# Interface chemistry of a minibinder against ribonuclease VapC

The surface of ribonuclease VapC (from Hyphomicrobiales) covered by the binder was mostly helical. It comprised an aromatic and aliphatic patch, bordered by charged side chains and by a loop near the N-terminus. The binder, a 91-residue minibinder, met this surface with β-strands and their connecting loops. All structures and effects on binding described here were computed rather than measured.

Target sequence: MFLVDTNVISALAPSKRQNFELLVEWLDKIGPQLFLSVISAAEVKSGIAKAEREGATTKARRLKEWWESIEYLYAQNLLPFDLKCAHAAGHMLDHSRAHPPGFEDIAIAATAQVHGLTVLTRNLRHFQPLGVRALDPFDALPES

Starting binder sequence: MKFDFSRYGADVYVTFEIEGDKLIIKIRVEIEGEPPKEFTVTFSPDKSYRIFSVTTSDGDRIDFVAQADYDDDDEDDVDTIRIRGRLRRRR

Here is the predicted structure of the unmutated complex.
Amino acid sequence: MFLVDTNVISALAPSKRQNFELLVEWLDKIGPQLFLSVISAAEVKSGIAKAEREGATTKARRLKEWWESIEYLYAQNLLPFDLKCAHAAGHMLDHSRAHPPGFEDIAIAATAQVHGLTVLTRNLRHFQPLGVRALDPFDALPES
Amino acid sequence: MKFDFSRYGADVYVTFEIEGDKLIIKIRVEIEGEPPKEFTVTFSPDKSYRIFSVTTSDGDRIDFVAQADYDDDDEDDVDTIRIRGRLRRRR
Repeated sequence: MFLVDTNVISALAPSKRQNFELLVEWLDKIGPQLFLSVISAAEVKSGIAKAEREGATTKARRLKEWWESIEYLYAQNLLPFDLKCAHAAGHMLDHSRAHPPGFEDIAIAATAQVHGLTVLTRNLRHFQPLGVRALDPFDALPES
Repeated sequence: MKFDFSRYGADVYVTFEIEGDKLIIKIRVEIEGEPPKEFTVTFSPDKSYRIFSVTTSDGDRIDFVAQADYDDDDEDDVDTIRIRGRLRRRR
């Protein structure tokens, strides 16, 4: 069971290219076993807002529609950032105080820890010091 | 095109045609032990996904999203169609 980091869920977006076709097929196949964080929803919405502000109106509309479809299908696997997650994040913030990753990464790692999930991410270096299992599916697809 | 949903006891078959700037998708959902169900949906540059659903004789529902992925170089040129699905069990 996996918690998908924002940079991996973006591989499912309509603007991706042929380099990700095997990853996209794998993510679609294991879709019922994928969990999403509300933190990723916030990051996706932020990216859409940026595209709108920069005048990329068609790209922003297609990303917005795409994200609506993801929220529709993954509603039962969209994990909140609740008090248990906040407690775990607080411990991770202190533990990583020498070289803190962004709070978005800490919040996702805390969510994964609370739910016993492995993080799928392109940024292994951000998650491994936080004490959560992480895999980069762009380097190699996990054995299923 | 065939999309495998055998984990839900289903397969989805898609054909498409282009009419002007619209992409018309004909969808056939085959469910084990039931007659096929057919849908026609239309995509256009201002709407790139459609939702459709089937209900099995047991009362379960399979929700689907059909997503058109447009070419980055041509807003009116569809690069691919993807079907994603989720089973919603009746309780």

In the starting model, binder strands 5 and 6 lay against the target helix carrying Glu65, Glu68, Ser69, Tyr72 and Leu73. Strand 7 extended the interface to target Glu21, Asp28 and Gly31, and an acidic binder loop approached target Pro14 and Arg62. Each candidate carried a script-selected mutation and was compared with the incumbent, the best design up to that point.

## Strand contacts and the acidic loop

Y49F was predicted to leave the binder holding the target less tightly. Binder Tyr49, on strand 5, had rested against target Glu65, Glu68 and Ser69 and formed a hydrogen bond with Glu68. Phenylalanine retains the ring but lacks the hydroxyl, so loss of that bond was a plausible cause, although the candidate could not be placed reliably on the target. The starting design was retained.

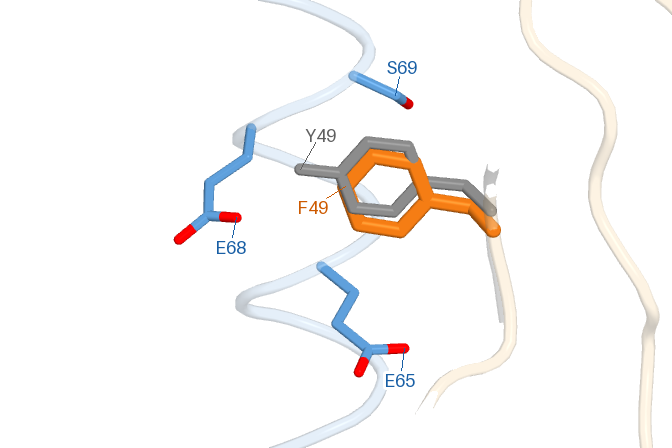
Binder mutation Y49F, with the old side chain in gray, the new one in orange and target Glu65, Glu68 and Ser69 in blue. In every panel, a dashed line is a polar contact in that particular model; the text counts only contacts that most of the models share.

For R88N, the model expected binding to fall. Binder Arg88, on strand 7, had donated a hydrogen bond to the backbone of target Tyr72. Asparagine can also donate hydrogen bonds but may have been too short to span the gap. No dependable complex was obtained to confirm this, and arginine was kept.

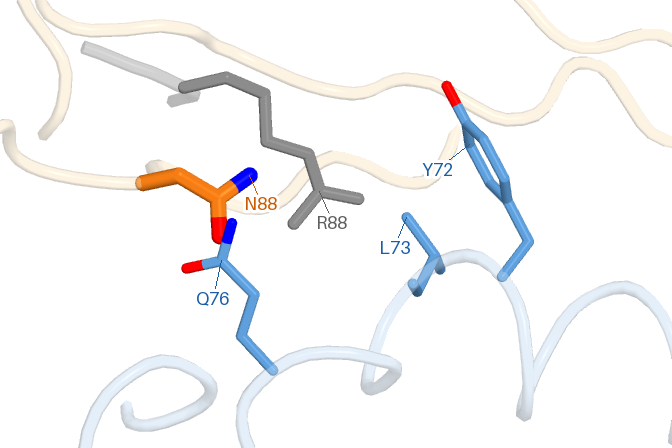
Binder mutation R88N beside target Tyr72, Leu73 and Gln76.

Had D72W been adopted, the target would have been held far more weakly, according to the prediction. Binder Asp72, in the acidic loop, had only grazed target Ser15, and the candidate's binding mode was uncertain, so the contacts did not explain the size of the loss. A bulky indole may have crowded the target or altered the loop's conformation.

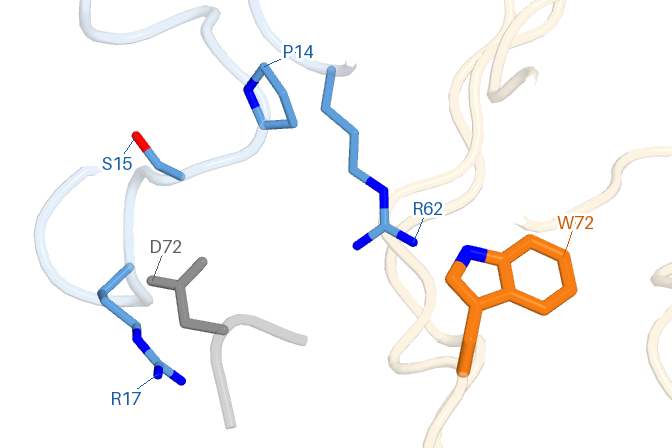
The D72W candidate laid onto the earlier design's pose, with target Pro14, Ser15, Arg17 and Arg62.

The D69E mutant was classified computationally as about affinity-neutral and was not carried forward. Like the aspartate it replaced in the acidic loop, binder Glu69 lay against target Pro14. Binder Asp71 and Asp72 gained contact with target Lys16, the former through a salt bridge, but without evident benefit. Exposed ion pairs often contribute little because water competes for both partners.

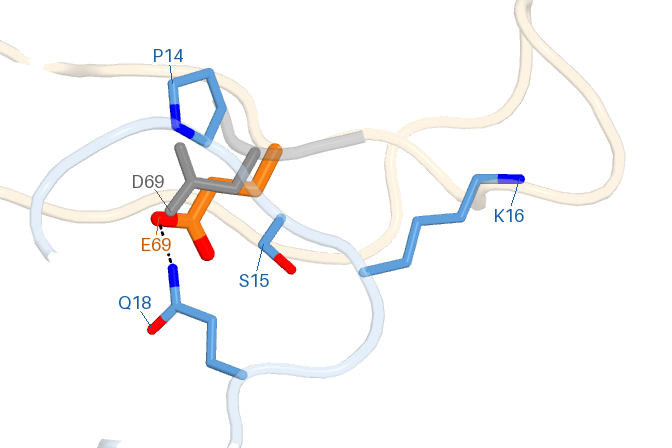
Binder mutation D69E near target Pro14, Ser15, Lys16 and Gln18.

## The sheet face and its flanking loops

V65S left the binder with a far looser predicted hold on the target. Binder Val65, on strand 6, had nestled against target Ser69, Tyr72 and Leu73, whereas the serine candidate found no well-defined position. Serine is smaller, more polar and less favorable in a β-strand, and it probably failed to cover this largely nonpolar patch. Valine was retained.

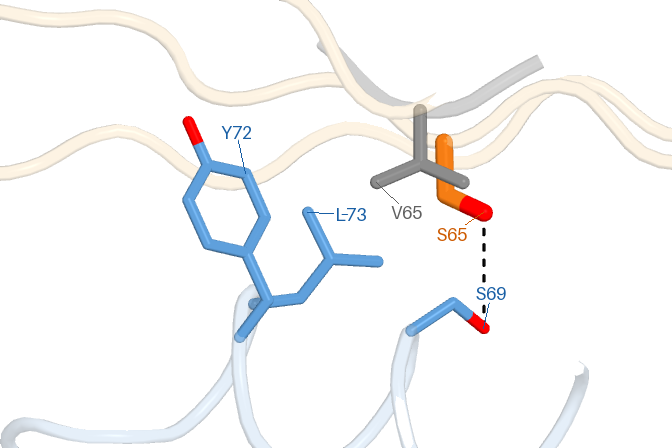
Binder mutation V65S facing target Ser69, Tyr72 and Leu73.

For R84Q, binding was expected to hold roughly steady. Binder Arg84, on strand 7, had contacted target Leu73 and formed a salt bridge with target Asp28. Glutamine reached both residues and offered Asp28 a hydrogen bond instead, suggesting that the charge was dispensable. Elsewhere, binder Gln67 lost its hydrogen bond to target Ser69, and binder Arg82 its contact with target Val24. The incumbent was unchanged.

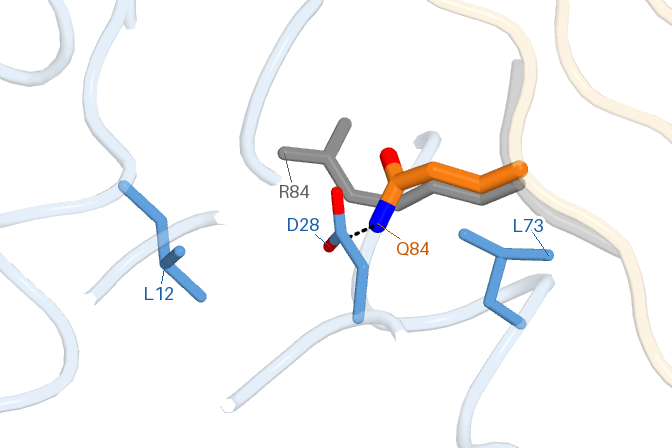
Binder mutation R84Q with target Leu12, Asp28 and Leu73.

With D73N in place, the target was predicted to be held more weakly. Binder Asp73, in the acidic loop, had no persistent target contact, and the candidate's placement was unreliable, so no direct interaction accounted for the result. The negative charge may have supported the loop's shape or a longer-range attraction to basic target residues. The mutation was discarded.

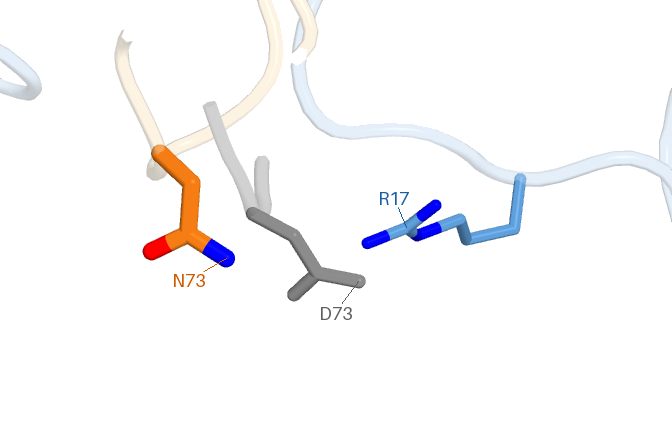
The D73N candidate superimposed on the earlier design's pose, with target Arg17.

P45L fell in the roughly neutral class for predicted affinity. Binder Pro45, a loop residue, had brushed target Arg61 and Arg62, and leucine made no lasting contact with the target. Little appeared to depend on this marginal interaction, and proline stayed.

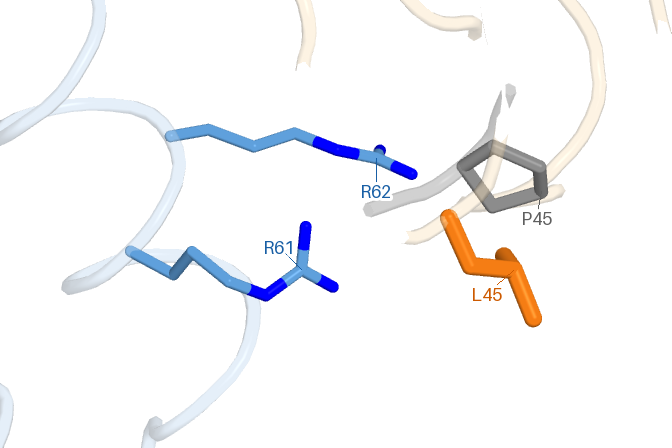
Binder mutation P45L near target Arg61 and Arg62.

By the prediction, D63S left the binder attached far less tightly. Binder Asp63, on strand 6, had both lain against target Tyr72 and formed a hydrogen bond with it. The shorter, uncharged serine presumably could not replace the carboxylate as a partner for the tyrosine, though the modelled complex was too uncertain to show this. The starting design remained the incumbent.

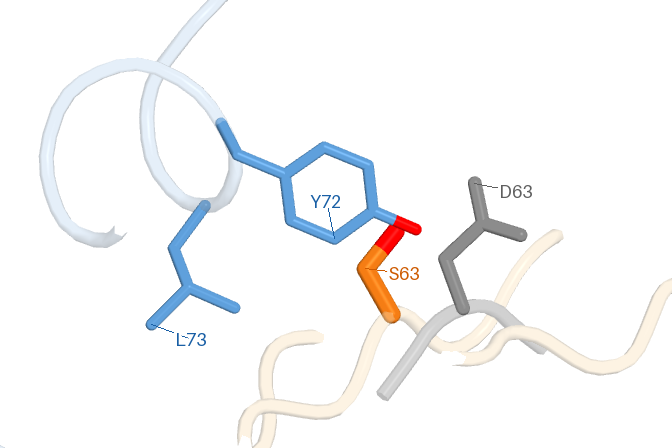
Binder mutation D63S beside target Tyr72 and Leu73.

## Strand 7 and the target helices

For R86M, the model expected binding to rise. Binder Arg86 had contacted target Gly31, Leu73 and Tyr74, with a hydrogen bond to the Gly31 backbone. Methionine gave up that bond but preserved the packing and extended it to target Pro32. A flexible, uncharged side chain probably suited this nonpolar site better than a guanidinium group, which is costly to remove from water.

Binder Arg88 also gained contact with target Leu73, while binder Gln67 lost its hydrogen bond to target Ser69 and binder Arg82 its contact with target Val24. The R86M candidate became the incumbent.

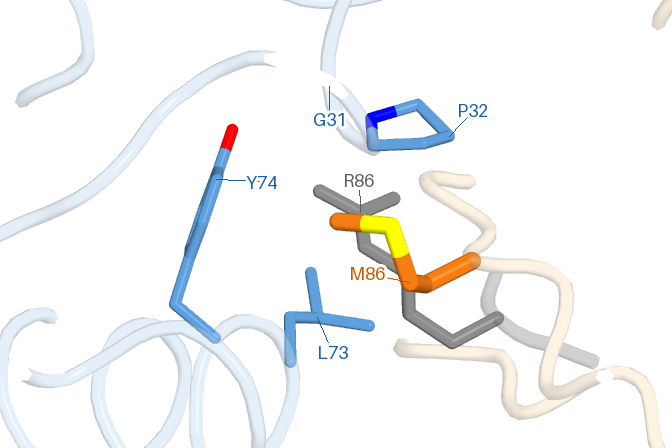
Binder mutation R86M among target Gly31, Pro32, Leu73 and Tyr74.

Had G85E been added, the computed hold on the target would have been far weaker. Binder Gly85 had made only glancing contact with target Leu73, and no trustworthy arrangement emerged for the glutamate candidate. Introducing a charged side chain where there had been none may have disturbed the sheet or its fit against the helix, but the contacts did not establish the cause.

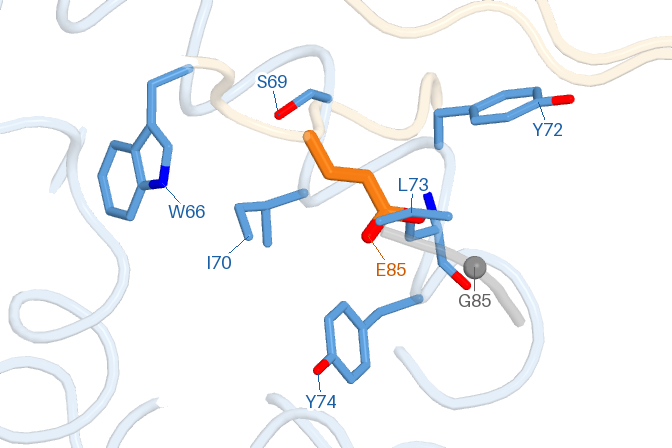
The G85E candidate laid onto the earlier design's pose, with target Trp66, Ser69, Ile70, Tyr72, Leu73 and Tyr74.

The R84W mutant was predicted to be about affinity-neutral. In the incumbent's model, binder Arg84 rested on target Leu73, whereas tryptophan also spread across target Leu12, Arg17, Val24 and Asp28. Binder Arg7 gained a salt bridge to target Asp28 and binder Gln67 gained hydrogen bonds to target Arg17 and Ser69, while binder Arg88 lost its packing with target Leu73. Together with R84Q, this suggested a tolerant position where broader contact did not bring an advantage. Arginine was kept.

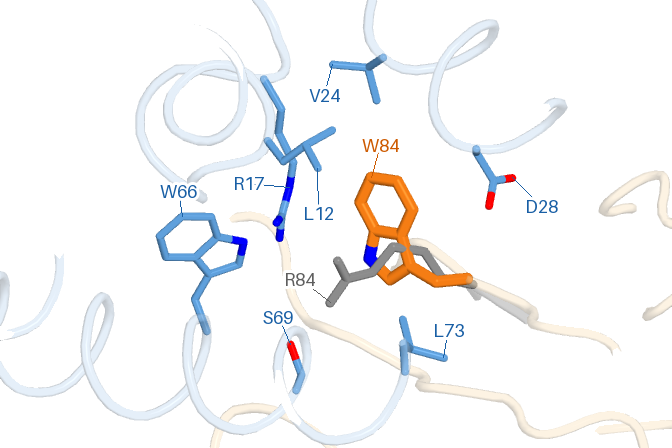
Binder mutation R84W with target Leu12, Arg17, Val24, Asp28, Trp66, Ser69 and Leu73.

## The loop margin and strands 4 and 5

D79T was predicted to leave the binder holding the target about as tightly. Binder Asp79, in a loop, had no sustained target contact, and threonine only skimmed target Gln18, consistent with a peripheral role. The hydrogen bond between binder Asp63 and target Tyr72, seen in the starting model, reappeared in this candidate. The incumbent still carried R86M alone.

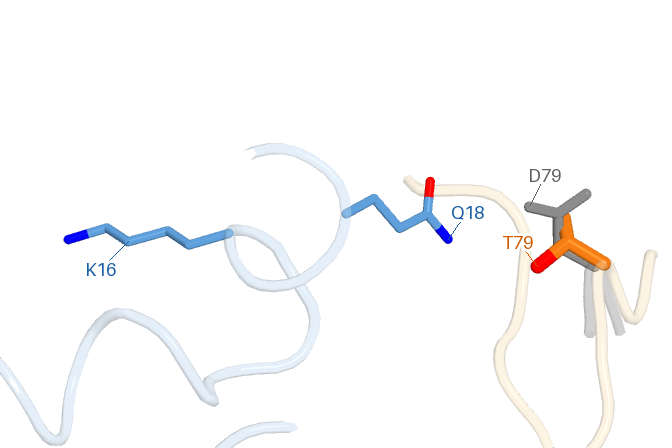
Binder mutation D79T near target Lys16 and Gln18.

For D69L, binding was expected to increase. Binder Asp69 had contacted target Pro14, and leucine reached both Pro14 and Lys16. Binder Tyr70 gained a backbone-to-backbone hydrogen bond with target Lys16, binder Gln67 met target Pro14, and the backbone of binder Pro45 formed a hydrogen bond with target Arg61. Binder Glu75 lost its hydrogen bond to target Thr58.

Because the longer glutamate had earlier made little difference at this position, the benefit probably came from nonpolar character, which complements a proline ring and the aliphatic stem of a lysine. D69L joined R86M in the incumbent.

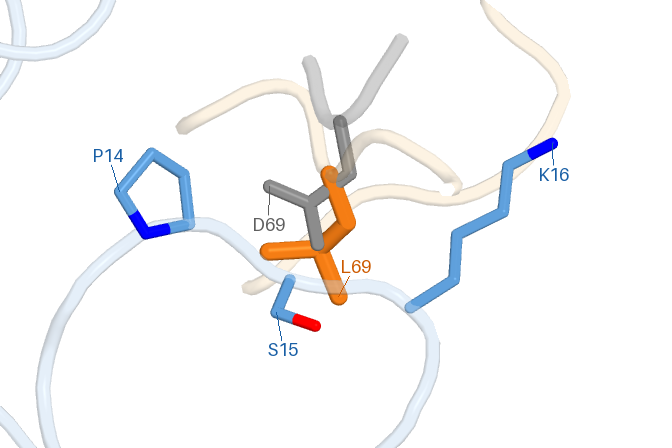
Binder mutation D69L beside target Pro14, Ser15 and Lys16.

With F43I introduced, the target was predicted to be held more tightly. Neither phenylalanine nor isoleucine at this position on binder strand 4 made consistent contact with the target, so the effect appeared indirect. A salt bridge arose between binder Asp76 and target Arg62. The β-branched isoleucine may have adjusted the binder's own packing and thereby the acidic loop, although the contacts did not demonstrate such a link. F43I was carried forward with D69L and R86M.

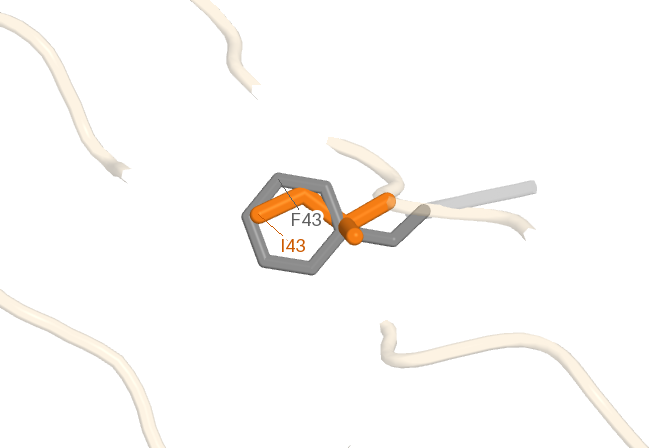
Binder mutation F43I, with no target residue close enough to be drawn.

Y49F, now made in this incumbent, was classified by the prediction as affinity-reducing. Binder Phe49 preserved the packing against target Glu65, Glu68 and Ser69 but lacked the hydrogen bond to Glu68. Binder Arg7 also lost a hydrogen bond to the backbone of target Lys29. The same outcome in both backgrounds supported the inference that the hydroxyl mattered on this acidic stretch of helix, and tyrosine was retained.

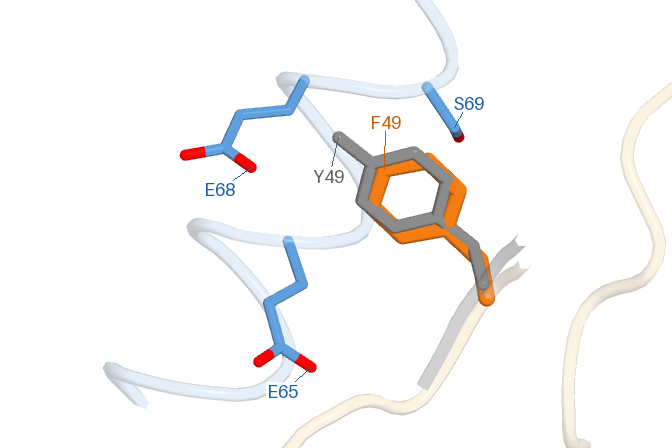
Binder mutation Y49F against target Glu65, Glu68 and Ser69.

## The interface as a whole

The best design overall combined F43I, D69L and R86M. It was predicted to bind far better than the starting design, and its interface was modelled with confidence.

Final binder sequence: MKFDFSRYGADVYVTFEIEGDKLIIKIRVEIEGEPPKEFTVTISPDKSYRIFSVTTSDGDRIDFVAQALYDDDDEDDVDTIRIRGMLRRRR

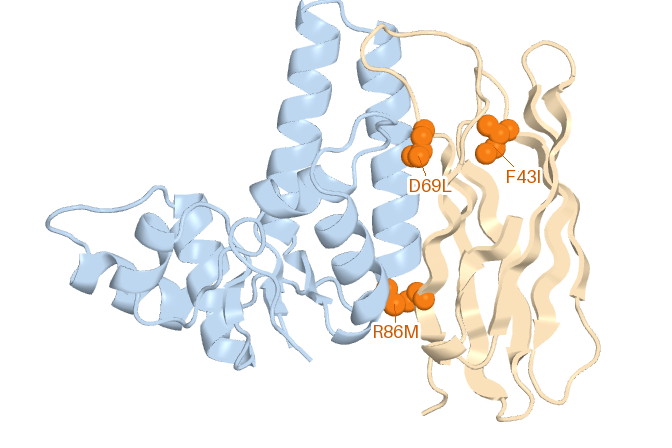
The whole final complex, with the target in pale blue, the binder in pale orange and the side chains that differ from the start as orange spheres.

The predictions favored a sheet that covered target Tyr72 and Leu73 with nonpolar side chains and placed hydrogen-bonding groups around them. On the binder, this meant valine at position 65 and methionine at 86, supported by a carboxylate at 63 for target Tyr72, a tyrosine hydroxyl at 49 for target Glu68, and a long donor such as arginine at 88 for the target backbone. Leucine was preferred at binder position 69, against target Pro14 and Lys16, and isoleucine at position 43, away from the interface.

Binder positions 45, 79 and 84 tolerated the substitutions examined without a clear gain. The predictions disfavored serine at binder position 63 or 65, phenylalanine at 49 and the shorter asparagine at 88. They also disfavored tryptophan at 72, asparagine at 73 and glutamate at 85, so a binder residue with little direct target contact was not necessarily safe to change.